# Nanobody substitutions against UPF0102 protein ADN00_15205

The target was UPF0102 protein ADN00_15205 from Chloroflexota.

Target sequence: MKRTKQQTGRIGEQLAADFLTRQGFEIAGRNVRTSSGEIDLLARRGDLLVFVEVKTRTSTRFGFPEEAITPKKMARMMACAEEYLQNHAECDQEWRLDVISILAENSRNDPQIEWFENVFS

Starting nanobody, numbered sequentially along the chain: QVQLVESGGGLVQAGGSLRLSCAASGSTSGIKVMGWYRQAPGKQRELVAAILSSGRIFYADSVKGRFTLSRDNAKNTVYLQMNSLKPEDTAVYYCNVYIRGEYWGQGTQVTVSS

A model of the two together, with the target as the first chain:
């Protein structure tokens, strides 16, 4: 089955959302727009709010370790989080930035998921 | 356009201290994030510390308790106080500012000798 780039991204985001739900998170938002860009997923568990970048790949041909978020992406993620927090008056809420990398090499039901919690650590 | 002026790098012995500063000038209205990244030889550039417009500060785990980031809002300047320096802190340190896009300083060398 052929998938467009948009369809691949939606599948990856759904897989990441399902994964986070299994970890006890509630999905509080998807594709949340800010003036600095979009937040792929926003997840909540208790008092913790997590801003999530989702990376979906169908191949490891060009190397797999996107383990390091580029400095440019990091700066954008922080700017998006700051804008969101300023608009939602959540002054005492714990929050962090996560990356979820999904490798879906084919249409099988077993994608590989890597979860990089708190990319500041 | 935004200009970044970095200062404060240099050579210091292990256990010593340095203070970096970065002043942003030009079209600086609406700064969302200011901070420092570093790049050691053969390694990728990594976040060291950042301060959000709200005042919230983040530190890399490797520098927590040793480095302190502060900001002077009137001068659009951030300071990185680096204490208890270790040889593994040796790197080029880059100032980073995010407004509607990112701006980078030219980098300042910090060398920690044992």
């Amino acid at each position: 089955m052929k998938r467009t780039k948009q369809q691949t991204g939606r599948i990856g985001e759904q897989l990441a959302a399902d994964f986070l739900t299994r970890q006890g998170f509630e999905i509080a938002g998807r594709n949340v727009r800010t003036s600095s860009g979009e937040i792929d997923l926003l997840a909540r568990r208790g008092d913790l709010l997590v801003f999530v970048e989702v990376k979906t790949r169908t191949s490891t041909r060009f190397g797999f370790p996107e383990e390091a978020i580029t400095p440019k992406k990091m700066a954008r993620m922080m700017a998006c989080a700051e804008e969101y927090l300023q608009n939602h008056a959540e002054c005492d809420q714990e929050w962090r930035l996560d990356v979820i990398s999904i490798l879906a090499e084919n249409s099988r039901n077993d994608p590989q998921i890597e979860w990089f919690e708190n990319v500041f650590s | 356009q935004v200009q970044l002026v970095e200062s404060g790098g240099g050579l210091v012995q292990a256990g010593g201290s340095l203070r970096l500063s970065c002043a942003a000038s030009g079209s600086t209205s609406g700064i969302k994030v200011m901070g420092w990244y570093r790049q050691a030889p053969g390694k990728q550039r990594e976040l060291v510390a950042a301060i959000l417009s709200s005042g919230r500060i983040f530190y890399a785990d490797s520098v927590k308790g040793r480095f302190t980031l502060s900001r002077d809002n009137a001068k659009n300047t951030v300071y990185l106080q680096m204490n208890s320096l270790k040889p593994e802190d040796t790197a080029v340190y880059y100032c980073n500012v995010y407004i509607r896009g990112e701006y980078w300083g030219q980098g300042t060398q910090v060398t920690v000798s044992s």

All structures here were modeled, and every binding outcome is a prediction drawn from those models, not a measurement.

## F58W

The thing to know about F58W is that it was predicted to weaken the interaction with the target. In the parent, CDR2 residue F58 lay against target W95 and F120. The variant could not be placed confidently on the target, perhaps because the larger indole ring lacked room beside those aromatics. The starting design remained the parent.

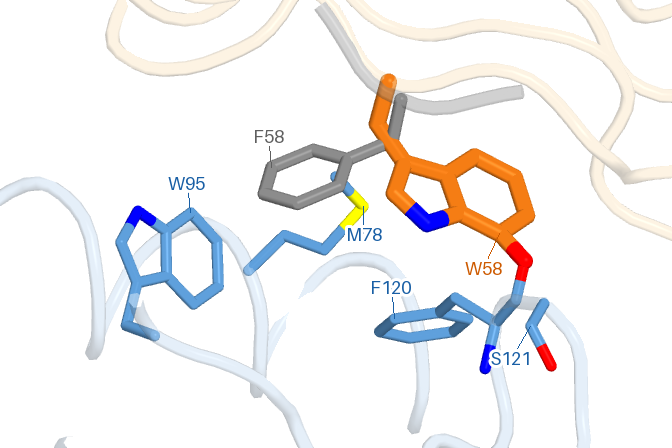
F58W near target M78, W95, F120 and S121, with the old side chain in gray, the new one in orange and target residues in blue. Dashes in these pictures mark polar contacts in a single prediction; the text goes by what most predictions agree on, which may be fewer bonds.

## L52I

The predicted change in binding for L52I was a decrease. CDR2 residue L52 had rested against target E82 and W95, and the variant had no reliable binding pose. Isoleucine is equally large but branches closer to the backbone, so shape probably mattered here as well as hydrophobicity. The parent was kept.

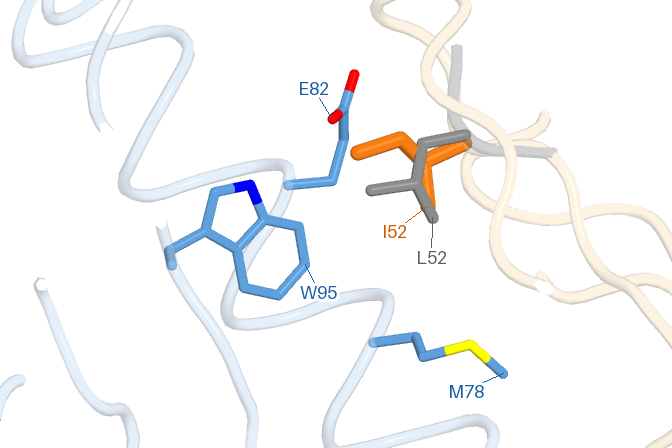
L52I laid onto the parent's pose, with target M78, E82 and W95.

## F58Y

With F58Y, the binder was expected to grip the target less well than the parent. Tyrosine added a hydroxyl to the ring that had met target W95 and F120, and the modeled placement became uncertain. As with tryptophan, extra bulk was a plausible cause. F58 stayed.

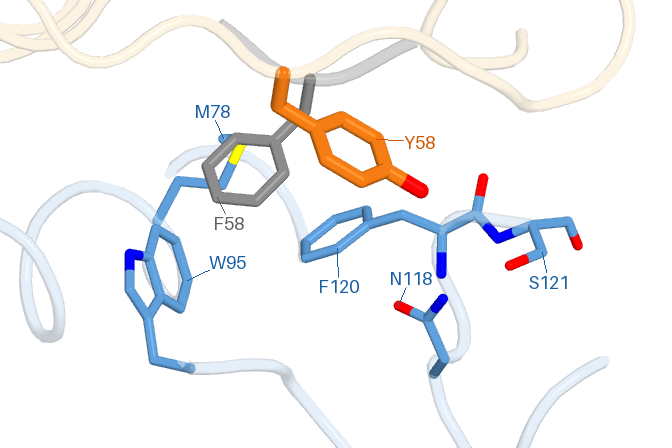
F58Y near target M78, W95, N118, F120 and S121.

## L52P

The main point about L52P is that it weakened the predicted interaction. No dependable pose emerged. Proline probably could not reproduce leucine's reach toward target E82 and W95, and it may also have constrained the CDR2 backbone. The substitution was dropped.

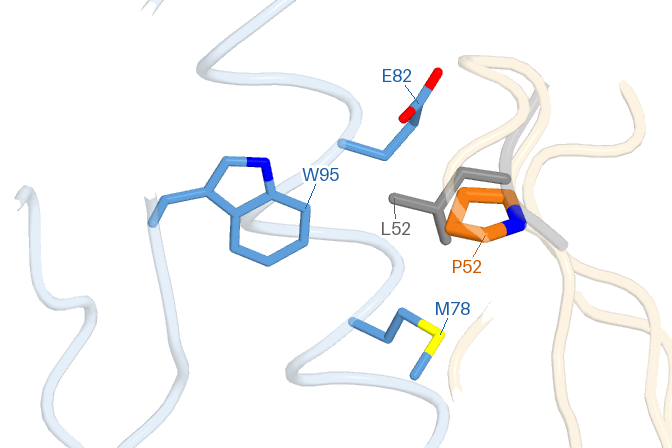
L52P beside target M78, E82 and W95.

## R100D

For R100D, the computed change in binding was an increase. Neither arginine nor aspartate at this CDR3 position touched the target consistently, so direct contacts did not explain the gain. One possibility is that the charge reversal suited a loop whose other residues faced the target's positively charged K72 and R76. This variant became the parent.

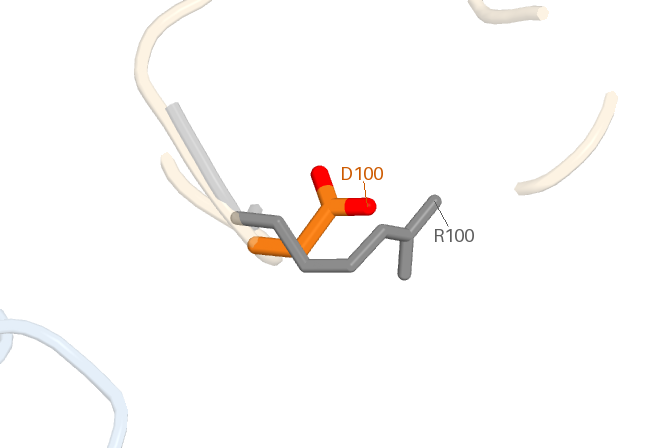
R100D, with no target residue close enough to be drawn.

## L52Y

With L52Y, the binder's predicted grip was far worse than the parent's. The leucine contacts with target E82 and W95 gave way to a model with no trustworthy pose. A bulky phenol may have crowded the site, and together with isoleucine and proline it suggested a close fit around leucine. L52 was retained.

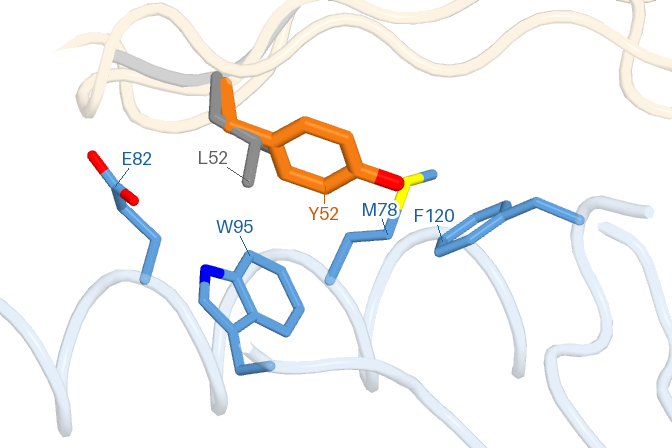
L52Y laid onto the parent's pose, with target M78, E82, W95 and F120.

## S53A

The thing to know about S53A is that it left the predicted interaction about the same. In CDR2, S53 had hydrogen-bonded to target E82 and Q86 through its side chain, and to E82 through its backbone. Alanine kept the backbone bond and leaned against E82. The hydroxyl therefore seemed dispensable, possibly because water could satisfy the same partners. With no clear gain, the parent stayed.

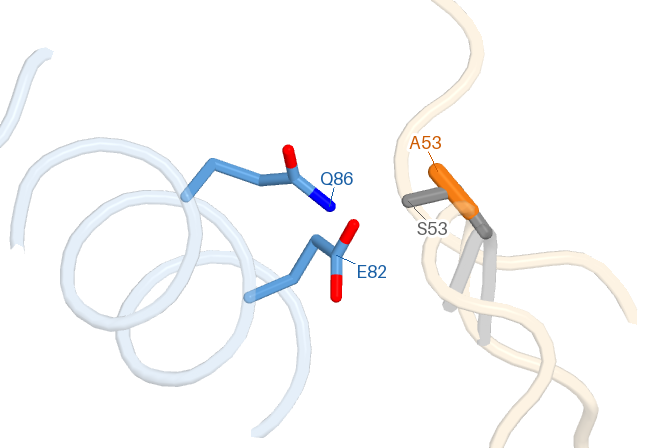
S53A beside target E82 and Q86.

## Y98S

Computed binding showed little change with Y98S. CDR3 residue Y98 had lain across target S36, A75, R76 and A79 and hydrogen-bonded to the S36 backbone, whereas serine only grazed A75 and A79.

Elsewhere, binder K32 lost its hydrogen bonds to target S35 and S36, and its salt bridge with E83 became a simple packing contact. Binder L47 gained contact with target M74, and binder E102 with target A75. These additions may have offset the losses. The substitution was not carried forward.

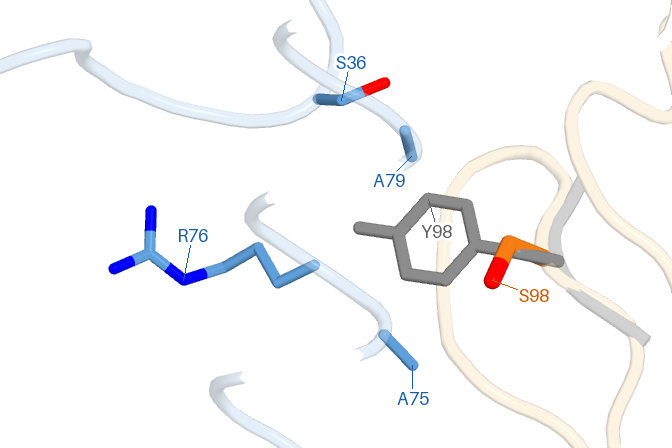
Y98S near target S36, A75, R76 and A79.

## G101D

With G101D, the binder was predicted to grip the target better. Glycine at this CDR3 position had made no lasting contact, but aspartate formed a salt bridge with target K72. Neighboring binder E102 gained a hydrogen bond to the K72 backbone, and framework L47 reached target M74.

In exchange, binder K32 lost its hydrogen bond to target S35 and its salt bridge with E83, while binder V33 lost contact with target A79. The new pairing at K72 probably helped outweigh these losses. The variant, carrying R100D and G101D, became the parent.

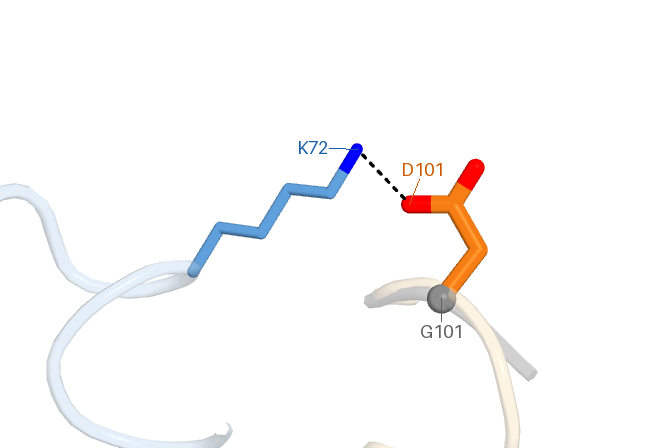
G101D beside target K72, with the old binder laid onto the new pose.

## V33D

The main point about V33D is that it greatly weakened the predicted interaction. CDR1 residue V33 had sat against M78 on the target's helix, and the variant found no convincing pose. A carboxylate facing methionine would likely lose water without gaining a charged partner. The parent was unchanged.

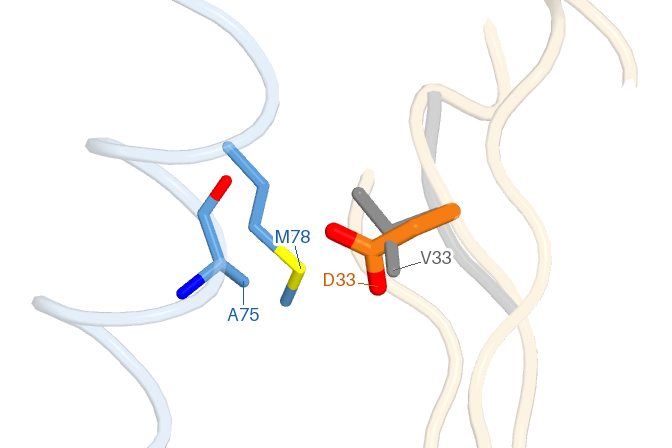
V33D laid onto the parent's pose, with target A75 and M78.

## Y98E

The expected change in binding for Y98E was a large decrease. In this parent, Y98 contacted target A75 and R76. Although glutamate might in principle have paired with R76, its variant could not be positioned with confidence. Since serine had been tolerated in an earlier parent, losing the ring was probably not the whole cause. A charge against A75, in an already acidic CDR3, may have been costly. Y98 stayed.

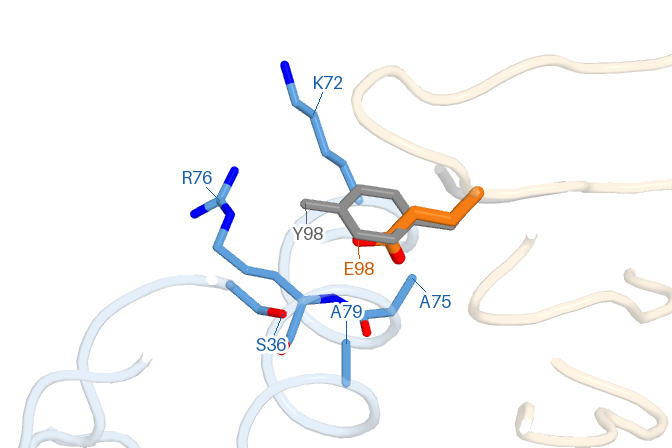
Y98E laid onto the parent's pose, with target S36, K72, A75, R76 and A79.

## S54N

With S54N, the binder was expected to hold the target much less well. CDR2 residue S54 had hydrogen-bonded to target E82 through both backbone and side chain, and the variant's pose was unresolved. Asparagine can also donate hydrogen bonds, but its longer amide may not have fitted the same close arrangement. The substitution was discarded.

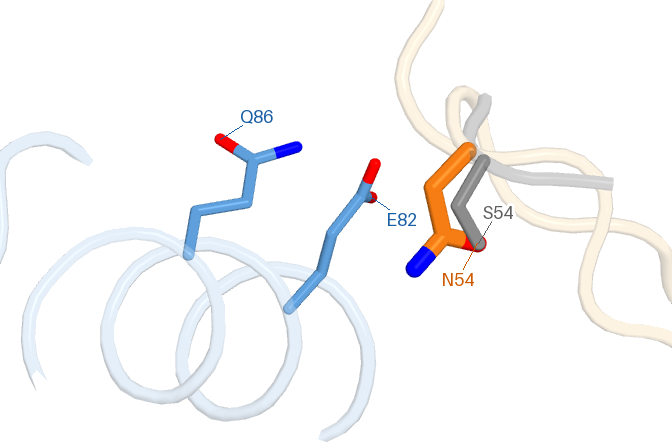
S54N beside target E82 and Q86.

## Y98L

The thing to know about Y98L is that it weakened the modeled interaction. Leucine met target A75 and R76 just as tyrosine had, and binder D100 even gained a backbone hydrogen bond to R76. The contacts did not account for the decline, and the earlier serine result argued against a simple need for size. The parent was kept.

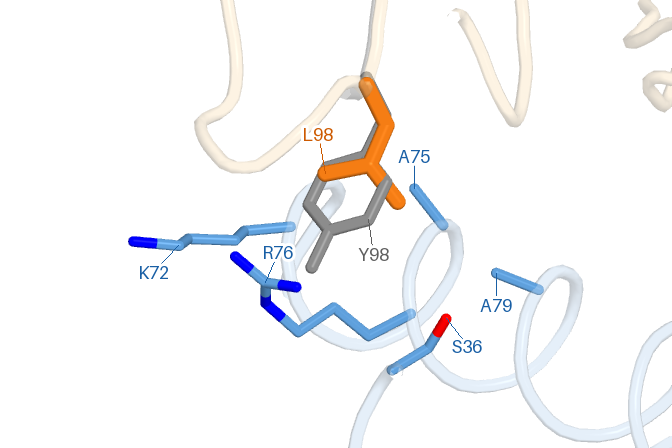
Y98L near target S36, K72, A75, R76 and A79.

## V33W

For V33W, the predicted change in binding was a steep decrease. With tryptophan in place of the valine that had touched target M78, no credible pose remained. Taken with V33D, this suggested a site that needed a side chain both nonpolar and compact. V33 was retained.

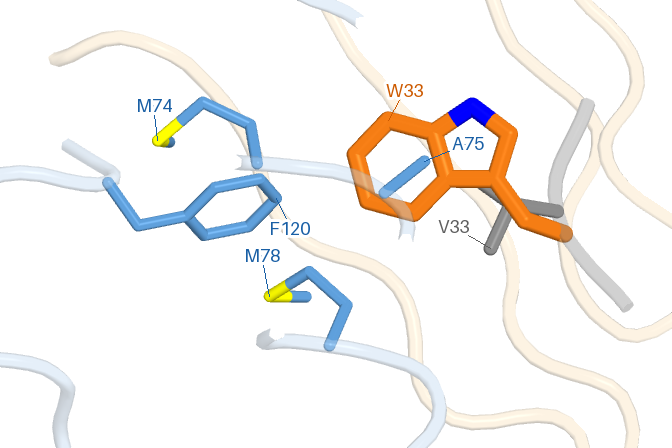
V33W near target M74, A75, M78 and F120.

## F58A

With F58A, the binder's computed grip on the target improved. Alanine still contacted target W95 and F120, despite lacking the ring. Nearby, binder R56 left W95, formed a salt bridge with target E82 and settled against L85, while binder S54 gained contact with target Q86.

Removing bulk may have let CDR2 seat more favorably against the helix, a reading consistent with the poorer predictions for tryptophan and tyrosine. This variant became the parent, keeping R100D and G101D.

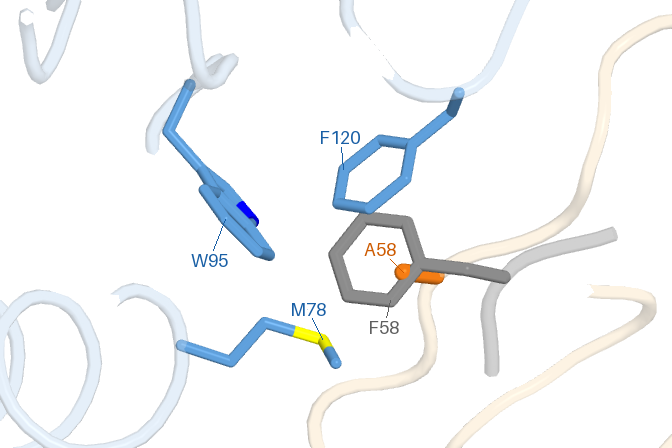
F58A near target M78, W95 and F120.

## R56A

The main point about R56A is that it was predicted to weaken the interaction sharply. CDR2 residue R56 had supplied a salt bridge to target E82 and packing against L85, whereas alanine only brushed target W95. Framework D61 also lost its backbone-to-backbone hydrogen bond with target F120. Arginine's charge and length probably both helped hold this side of the interface, and it was kept.

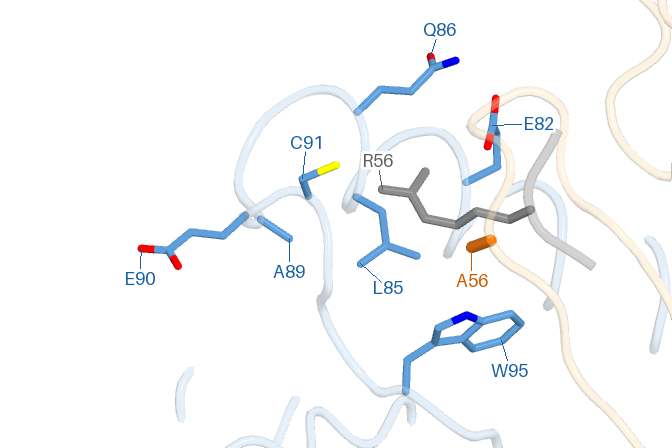
R56A with target E82, L85, Q86, A89, E90, C91 and W95.

## Final design

The best design overall carried F58A, R100D and G101D. It was predicted to bind far better than the starting nanobody, and its interface was modeled with confidence.

Final sequence: QVQLVESGGGLVQAGGSLRLSCAASGSTSGIKVMGWYRQAPGKQRELVAAILSSGRIAYADSVKGRFTLSRDNAKNTVYLQMNSLKPEDTAVYYCNVYIDDEYWGQGTQVTVSS

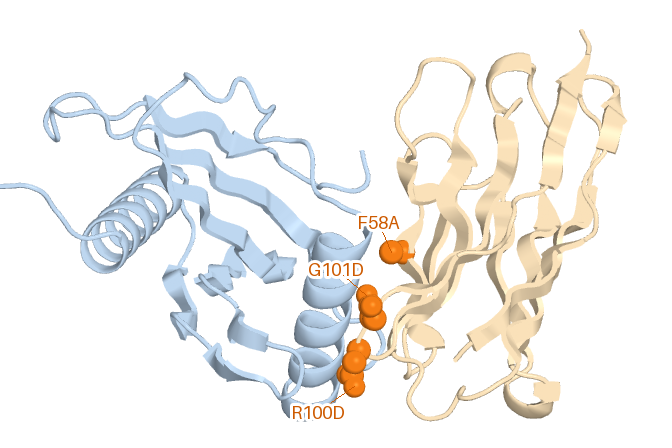
The final complex, with the target in pale blue, the binder in pale orange and the side chains that differ from the start as orange spheres.

## What the target wants from a binder

The predictions favored close-fitting nonpolar side chains against target M78, W95 and F120. That meant compact valine at binder position 33, leucine at 52 and small alanine at 58. Binder A50, Y37, L47 and W104 added packing around target M78, P71, M74 and F120, and binder D61 hydrogen-bonded to target N118 and F120, though none of these was varied.

Target E82 was the polar focus for CDR2. The models favored a small hydrogen-bond donor at binder position 54 and a long, positive arginine at 56, while position 53 accepted serine or alanine. In CDR3, they favored aspartate at 101 to pair with target K72, and aspartate over arginine at 100 despite the lack of steady contact. Tyrosine remained at 98, against target A75 and R76, although serine did about as well in an earlier parent.

The predictions argued against enlarging binder positions 33, 54 or 58, replacing L52 with isoleucine, proline or tyrosine, truncating R56, or placing leucine at 98. Negative charge was favored only in specific places: it improved predicted binding at 100 and 101, but greatly reduced it at 33 and 98.